User: The target is a DUF1653 domain-containing protein from Gammaproteobacteria.

Target sequence: MAIKTGFYRHYKGPFYQVLALAHHSETNEELVLYRALYGDFGLWVRPLDMFVSNVEVAGELVPRFSFVSEQAPAELPELPQLPF

Starting nanobody, numbered sequentially along the chain: AVQLQASGGGFVQPGGSLRLSCAASGFTFSNYLMGWFRQAPGKEREFVSAISSSGGSTYYADSVKGRFTISRDNSKNTVYLQMNSLRAEDTATYYCARQDDDLQGLAYDLKFYDVWGQGTQVTVSS

Predicted starting complex, target first:
Amino acid sequence: MAIKTGFYRHYKGPFYQVLALAHHSETNEELVLYRALYGDFGLWVRPLDMFVSNVEVAGELVPRFSFVSEQAPAELPELPQLPF
Amino acid sequence: AVQLQASGGGFVQPGGSLRLSCAASGFTFSNYLMGWFRQAPGKEREFVSAISSSGGSTYYADSVKGRFTISRDNSKNTVYLQMNSLRAEDTATYYCARQDDDLQGLAYDLKFYDVWGQGTQVTVSS
Repeated sequence: MAIKTGFYRHYKGPFYQVLALAHHSETNEELVLYRALYGDFGLWVRPLDMFVSNVEVAGELVPRFSFVSEQAPAELPELPQLPF
Repeated sequence: AVQLQASGGGFVQPGGSLRLSCAASGFTFSNYLMGWFRQAPGKEREFVSAISSSGGSTYYADSVKGRFTISRDNSKNTVYLQMNSLRAEDTATYYCARQDDDLQGLAYDLKFYDVWGQGTQVTVSS
């Protein structure tokens, strides 16, 4: 199963950048590697199933993270270079 | 209904300890980051501590590090705050809150919490 790399928006508003799909070396669980595009620009992983899941908001199902673009959205500040 | 019920406050002398509990109902507790905030009279509500949905990560305000310990028991739908070495400046109403998701980079930011308990009073005085 694949996930599209690029810029995503959490349903609460913050932006994230999906960098890769990885596997946990011991359990083979699929993990999405992503970067917060705010604060200290931290790197995070979350299970693929949770990342691509829907959430209920005011009785309506919406994606937890929605793909926005492959390039940085204009409203974002200049992003630090990734160490890789 | 989604509810949070905080308890365990009281009067204690400086250097004493209290353990706060926050019982949750009406939602899937194990999916959410939980936080503790406090508000002293005349002051803004401030971040105290937070714990990720699994309990794997914990966060503390600098003023409470080393003295307070947050924990959770997902089988009992409860989050706890063990408060040791209490000081007069810890006097406040303590509120537990549910974050809207499990966004650990936003654990300190009260605007990302959508459900709040009514609070429990902690008073530290000699």

Expert: All structures and binding effects here come from computation, not measurement.

User: What do D100->W and Q104->F in the nanobody's CDR3 do?

Expert: This mutant is predicted to bind worse. D100 forms a salt bridge with target K12 and a backbone hydrogen bond with target Y11, while Q104 rests against target W44. The mutant cannot be placed reliably, so its contacts are unknown. Lost charge or added bulk could be responsible.

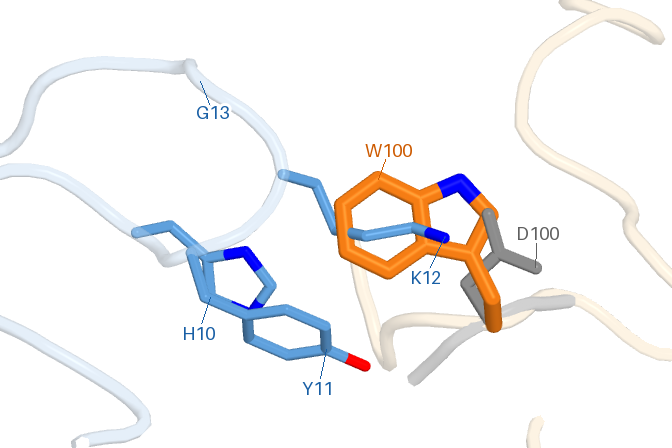
D100->W is overlaid on the earlier pose, with the old side chain gray, the new one orange and target H10, Y11, K12 and G13 blue. Throughout, dashed lines are the polar contacts of just the one model drawn; the text goes by what most predictions agree on, which may be fewer bonds.

User: What about D100->G with L106->E?

Expert: The pair is expected to reduce affinity, and its binding geometry is uncertain. Glycine removes the carboxylate that pairs with target K12. Glutamate puts a charge where CDR3's L106 lies against target P14 and Y38, a patch that probably prefers a nonpolar partner.

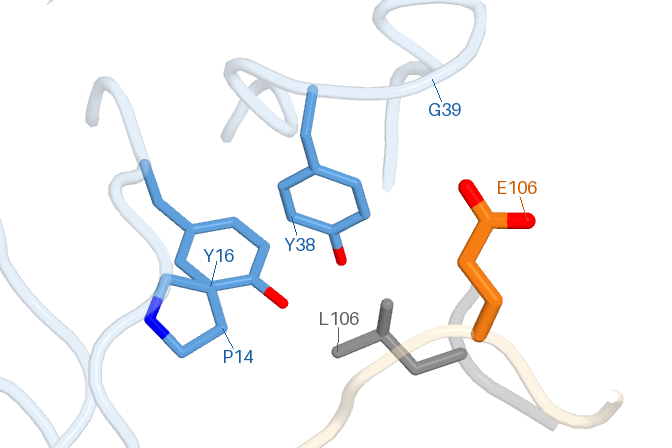
L106->E is overlaid on the earlier pose near target P14, Y16 and Y38.

User: And D101->T alone?

Expert: Predicted binding is reduced. D101, in CDR3, hydrogen-bonds to target H10 and forms salt bridges with target R46 and R64. No dependable structure emerges, but neutral threonine cannot replace those charge pairs.

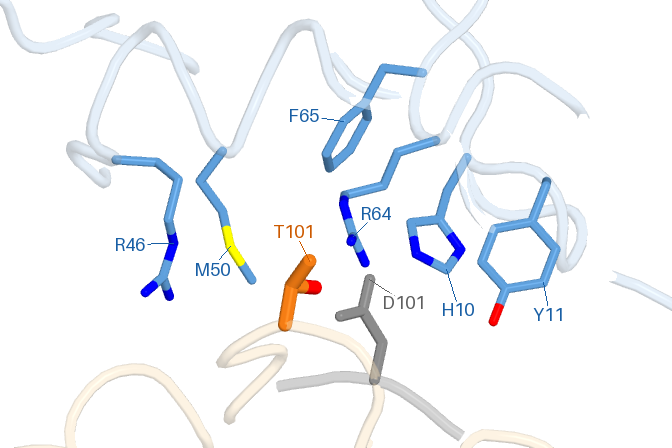
D101->T is shown with target H10, R46 and R64.

User: How does Y59->G with L106->N fare?

Expert: It is disfavored by the calculation, with no clear placement. Y59, in CDR2, only grazes target W44. Polar asparagine may suit target P14 and Y38 less well than leucine does, although the two changes cannot be separated.

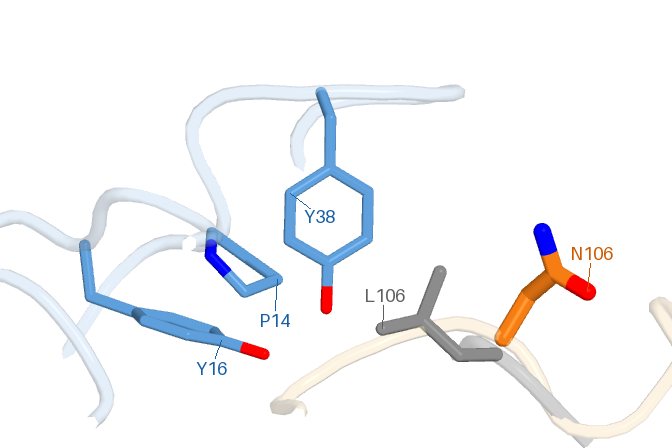
L106->N is superimposed on the earlier pose beside target P14, Y16 and Y38.

User: What if Y59->V accompanies D100->N?

Expert: That is predicted to be harmful. Asparagine keeps roughly the shape of D100 but lacks the charge that attracts target K12. Valine may also lose the light touch of Y59 on target W44, though the new contacts are unresolved.

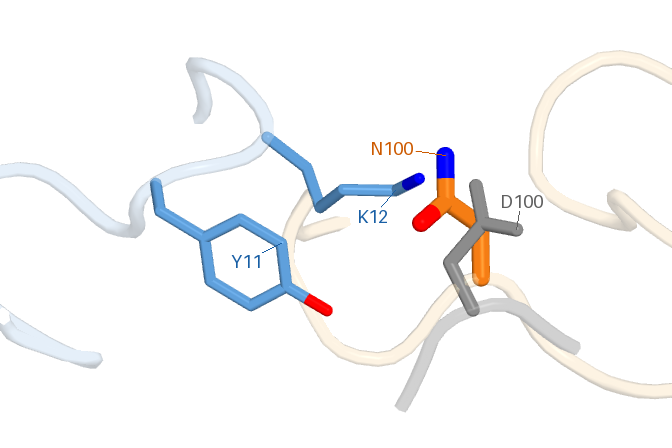
D100->N is overlaid on the earlier pose beside target Y11 and K12.

User: What does D101->S do?

Expert: It is expected to reduce affinity, and the complex is poorly defined. Like threonine, serine offers a hydroxyl but no charge for target R46 and R64, suggesting that the carboxylate matters here.

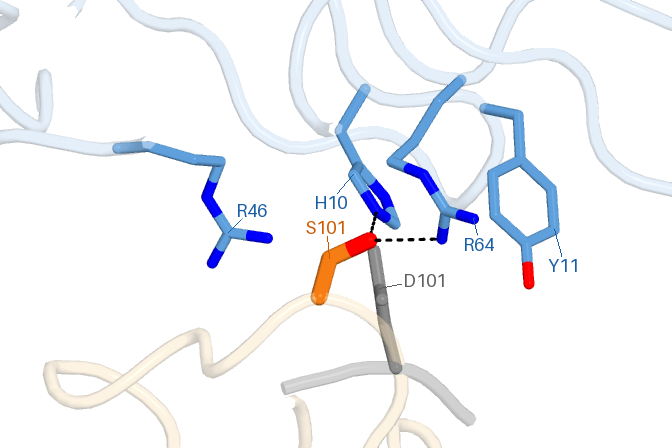
D101->S appears with target H10, Y11, R46 and R64.

User: And next door, D102->P?

Expert: The calculation disfavors it. D102 makes a backbone hydrogen bond with target R46. Proline removes a charge and restricts the backbone, which might distort the loop, but there is no trustworthy structure to confirm this.

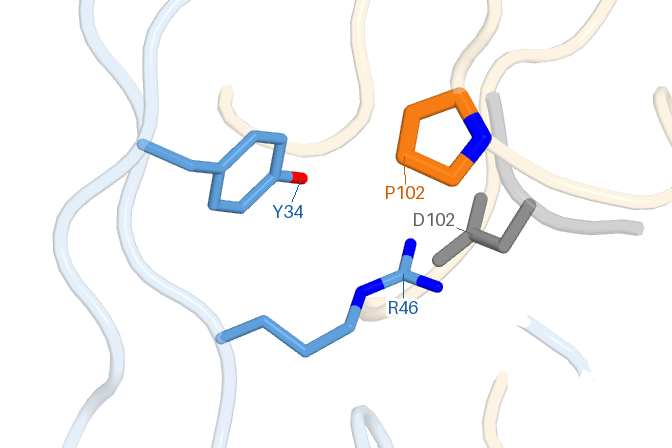
D102->P is shown beside target Y34 and R46.

User: What happens with Q99->T?

Expert: Predicted binding is improved, and this mutant becomes the baseline. Q99, in CDR3, has no consistent target contact, whereas T99 hydrogen-bonds to target K12.

The nanobody also shifts. D100 settles against target H10 and Y11 and gains a salt bridge with target R64, giving up its backbone bond to Y11. D101 loses its hydrogen bond to target H10 and its salt bridge with target R64. The benefit may come from this rearrangement as well as from the new bond.

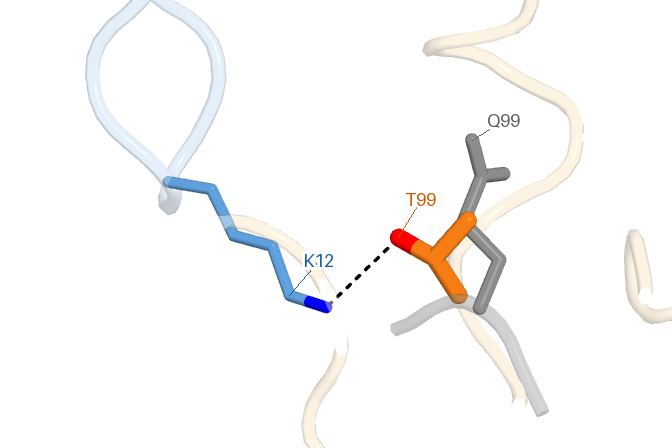
Q99->T is shown with target K12.

User: On that baseline, what about D102->W with L103->F?

Expert: The mutant is predicted to bind worse. In the shifted baseline, D102 pairs with target R46 and R64 and hydrogen-bonds to target H10, while L103 nestles against target H10, K12 and P14. Two large rings might crowd this area while sacrificing the salt bridges, but their positions are uncertain.

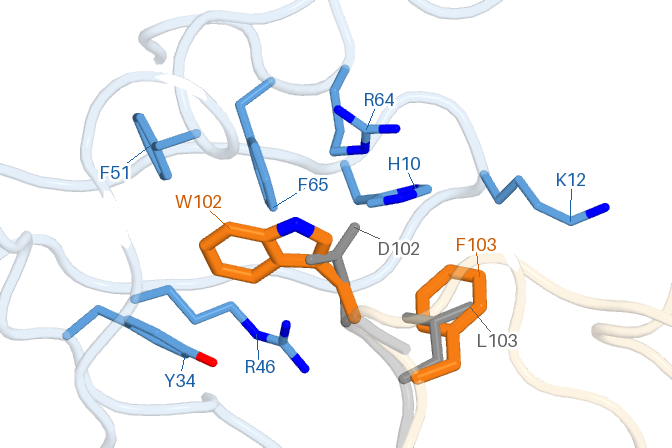
D102->W and L103->F appear among target H10, K12, R46, R64 and F65.

User: How about Q104->E?

Expert: It is predicted to be harmful, leaving no reliable arrangement. Glutamate is about the size of glutamine, so its negative charge may be what fits poorly against target W44.

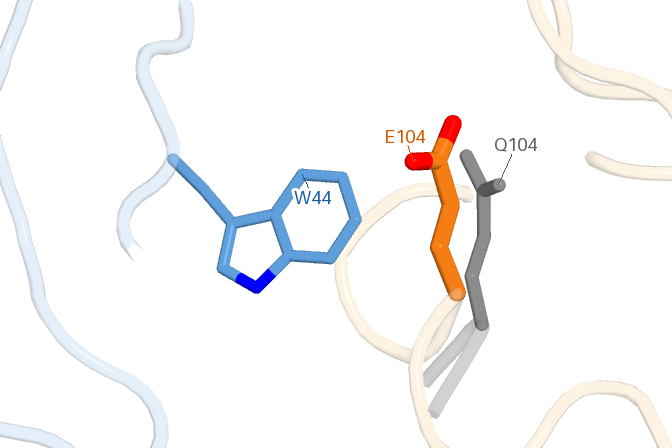
Q104->E is shown beside target W44.

User: And Q104->I?

Expert: Predicted binding is reduced here too, and the contacts are unresolved. Hydrophobicity alone seems insufficient beside target W44, where branched isoleucine may lack glutamine's reach or polar tip.

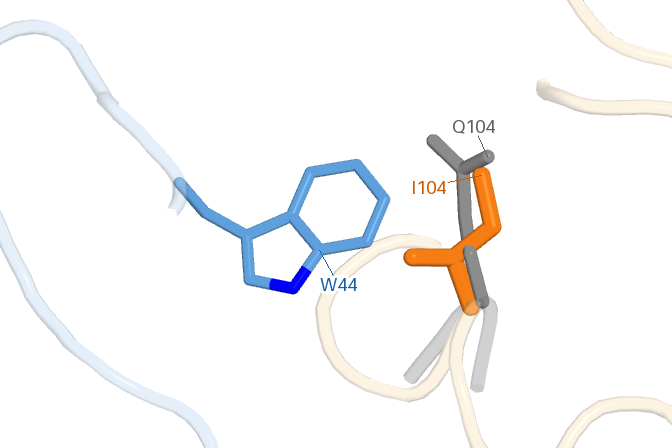
Q104->I is shown beside target W44.

User: What does D114->W do?

Expert: It is expected to reduce affinity greatly. D114, late in CDR3, forms a salt bridge with target K12. Tryptophan trades that charge for bulk, a plausible cost, although the mutant cannot be positioned with confidence.

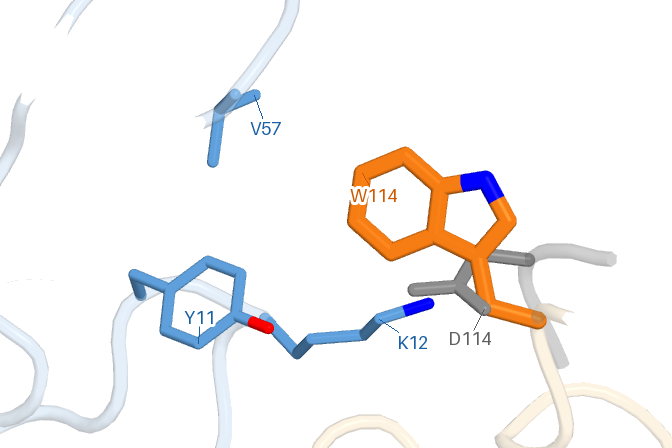
D114->W appears with target Y11, K12 and V57.

User: What about T99->G with Q104->R?

Expert: This pair is disfavored by the calculation. R104 still lies against target W44, but G99 loses the hydrogen bond to target K12. L103 gains contact with target Y16, while D100 loses its packing against target H10 and Y11 and its salt bridge with target R64. Flexible glycine may loosen the loop, though arginine could contribute.

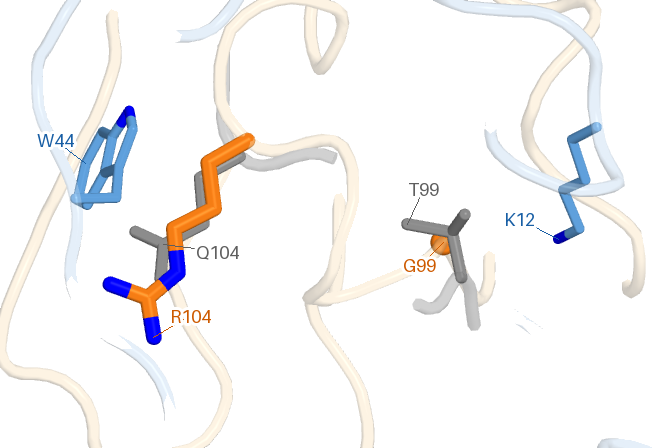
T99->G and Q104->R are shown with target K12 and W44.

User: And L33->A with Q104->P?

Expert: The mutant is predicted to bind far worse, with no settled placement. L33, in CDR1, has no persistent target contact but might support the binding loop. Proline could bend that loop and disturb the contact with target W44.

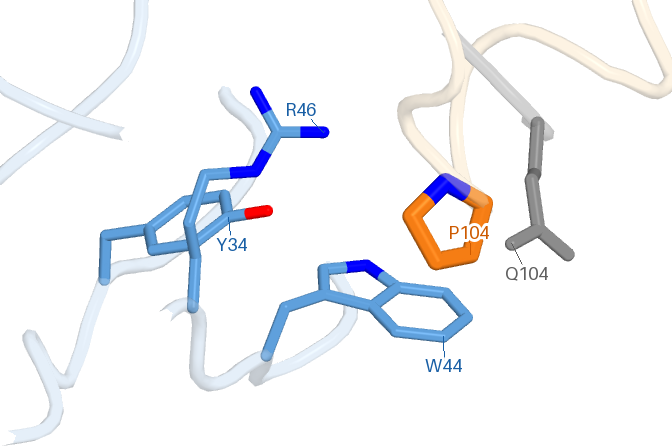
Q104->P appears near target Y34, W44 and R46.

User: How does T99->Q with L103->Y fare?

Expert: Predicted binding is sharply reduced. Restoring glutamine undoes the favored change that supplies a bond to target K12. Tyrosine may also be too large for leucine's place against target H10, K12 and P14, but the model is too uncertain to show this.

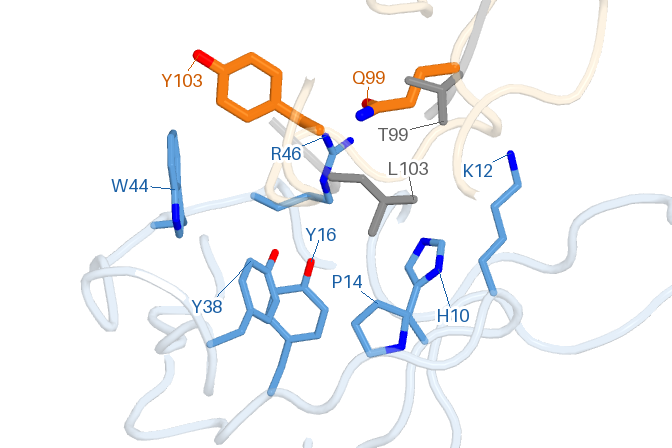
L103->Y and T99->Q are overlaid on the earlier pose near target H10, K12, P14 and Y16.

User: What about D100->H?

Expert: It is predicted to be harmful. D100 now hydrogen-bonds to target Y11 and pairs with both target K12 and R64. Histidine's contacts are unclear, but a larger, mostly neutral ring probably serves those positive groups poorly.

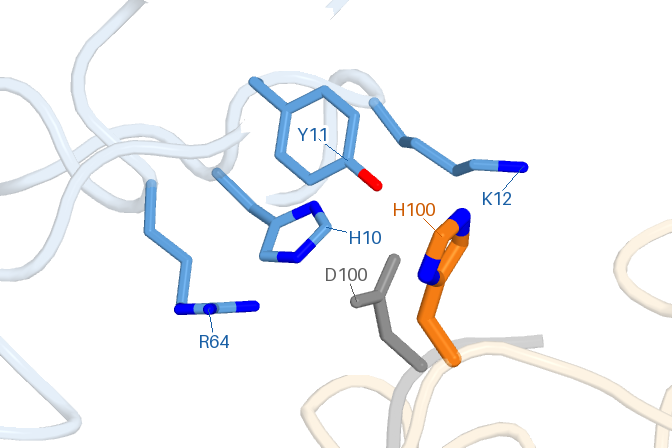
D100->H is shown with target H10, Y11, K12 and R64.

User: What happens with D102->Y and D114->E?

Expert: Together they are expected to enhance affinity, and both enter the baseline. Y102 gives up aspartate's salt bridges but lies against target Y34, R46, M50, F51, R64 and F65. It keeps a backbone hydrogen bond with target Y16 and adds a bond to the backbone of target F51. At 114, a hydrogen bond to target Y11 replaces the salt bridge with target K12.

Elsewhere, new hydrogen bonds link D100 to target H10, and D101 and Q104 to target R46. D100 loses its bonds to target Y11 and K12, and F112 loses a backbone bond with target K12. Filling the largely aromatic pocket may outweigh these losses, but neither change is tested alone.

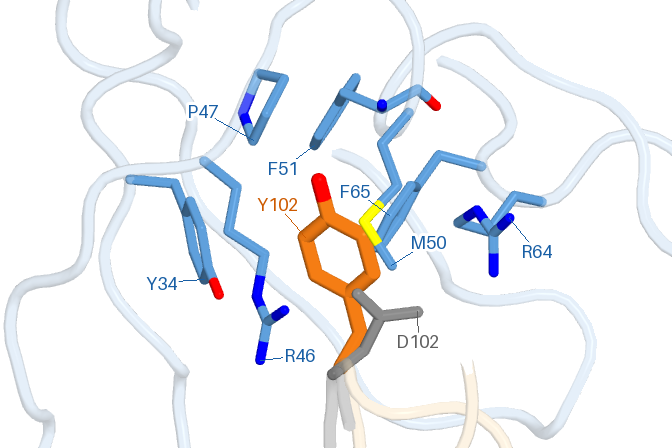
D102->Y appears among target Y34, R46, M50, F51, R64 and F65.

User: And T99->N with Y102->D?

Expert: Predicted binding is essentially unchanged, so the baseline keeps T99 and Y102. T99 no longer has a stable target contact, whereas N99 hydrogen-bonds to target K12. D102 loses the ring's broad packing but recovers salt bridges with target R46 and R64. D100 regains its bonds to target Y11 and K12 while losing one to target H10, and D101 loses its bonds to target R46. These trades appear to cancel.

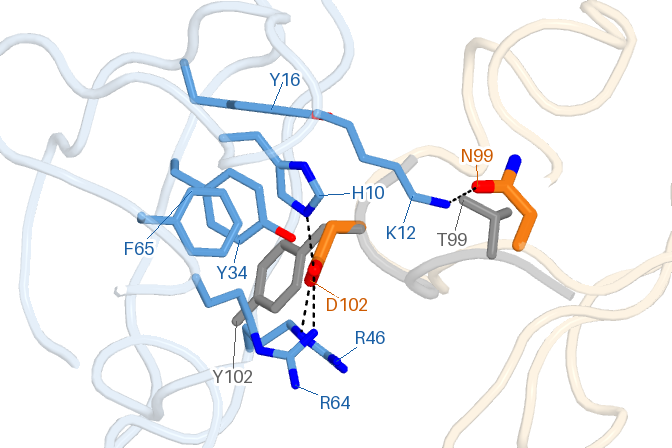
Y102->D and T99->N are shown with target H10, K12, Y16, R46 and R64.

User: What about Y102->F with Q104->R?

Expert: This mutant is predicted to bind better and becomes the baseline. F102 loses tyrosine's hydrogen bond to target F51 but fills the same pocket, with backbone bonds to target Y16 and now Y38. R104 stays against target W44, but loses glutamine's hydrogen bond to target R46 and puts a like charge near it. The contacts do not clearly explain the gain, and neither change can take sole credit.

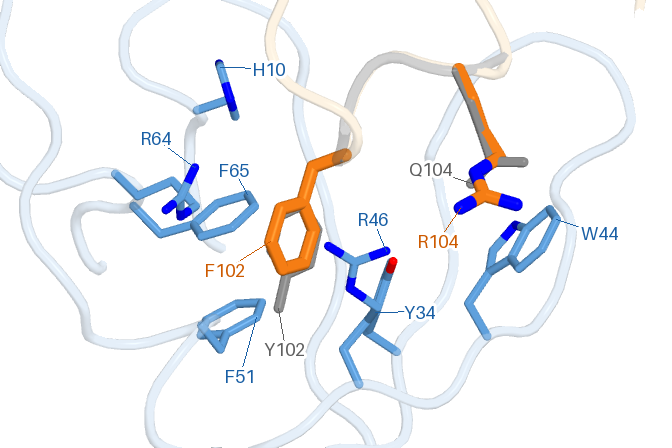
Y102->F and Q104->R appear with target Y34, W44, R46, F51 and F65.

User: Which design is best overall?

Expert: The one carrying Q99->T, D102->F, Q104->R and D114->E. It is predicted to bind far better than the starting nanobody, with moderate confidence in its modelled interface.

Its sequence is: AVQLQASGGGFVQPGGSLRLSCAASGFTFSNYLMGWFRQAPGKEREFVSAISSSGGSTYYADSVKGRFTISRDNSKNTVYLQMNSLRAEDTATYYCARTDDFLRGLAYDLKFYEVWGQGTQVTVSS

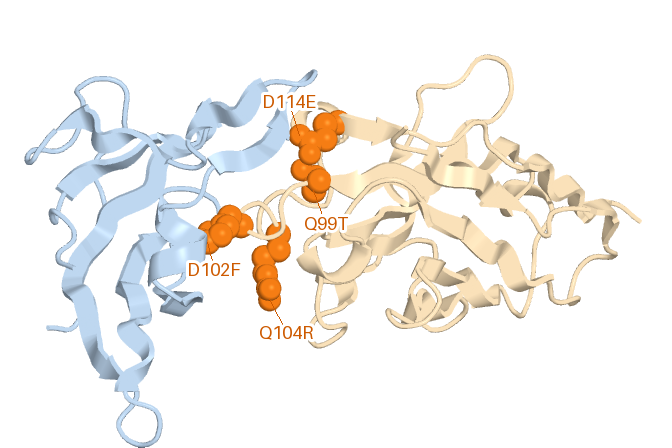
The whole complex shows the target in pale blue and the nanobody in pale orange, with side chains that differ from the start as orange spheres.

User: What does this target want from a binder?

Expert: The predictions favor a CDR3 that combines acidic and nonpolar side chains. D100 and D101 pair with target R64 and R46, and F102 occupies the pocket lined by target Y34, M50, F51 and F65. Tyrosine also fits at 102, and aspartate is competitive alongside N99. L103, L106 and F112 surround target P14, with L106 also reaching target Y38.

The calculation prefers threonine to glutamine at 99. It accepts glutamine at 104 against target W44, or arginine when paired with F102, and an acidic residue at 114 near target Y11 and K12.

The predictions argue against removing the charge at 100 or 101, and against proline at 102, glutamate or isoleucine at 104, and especially tryptophan at 114. Aromatics at 103, polar residues at 106 and proline at 104 also look unfavorable, though that evidence comes only from paired changes.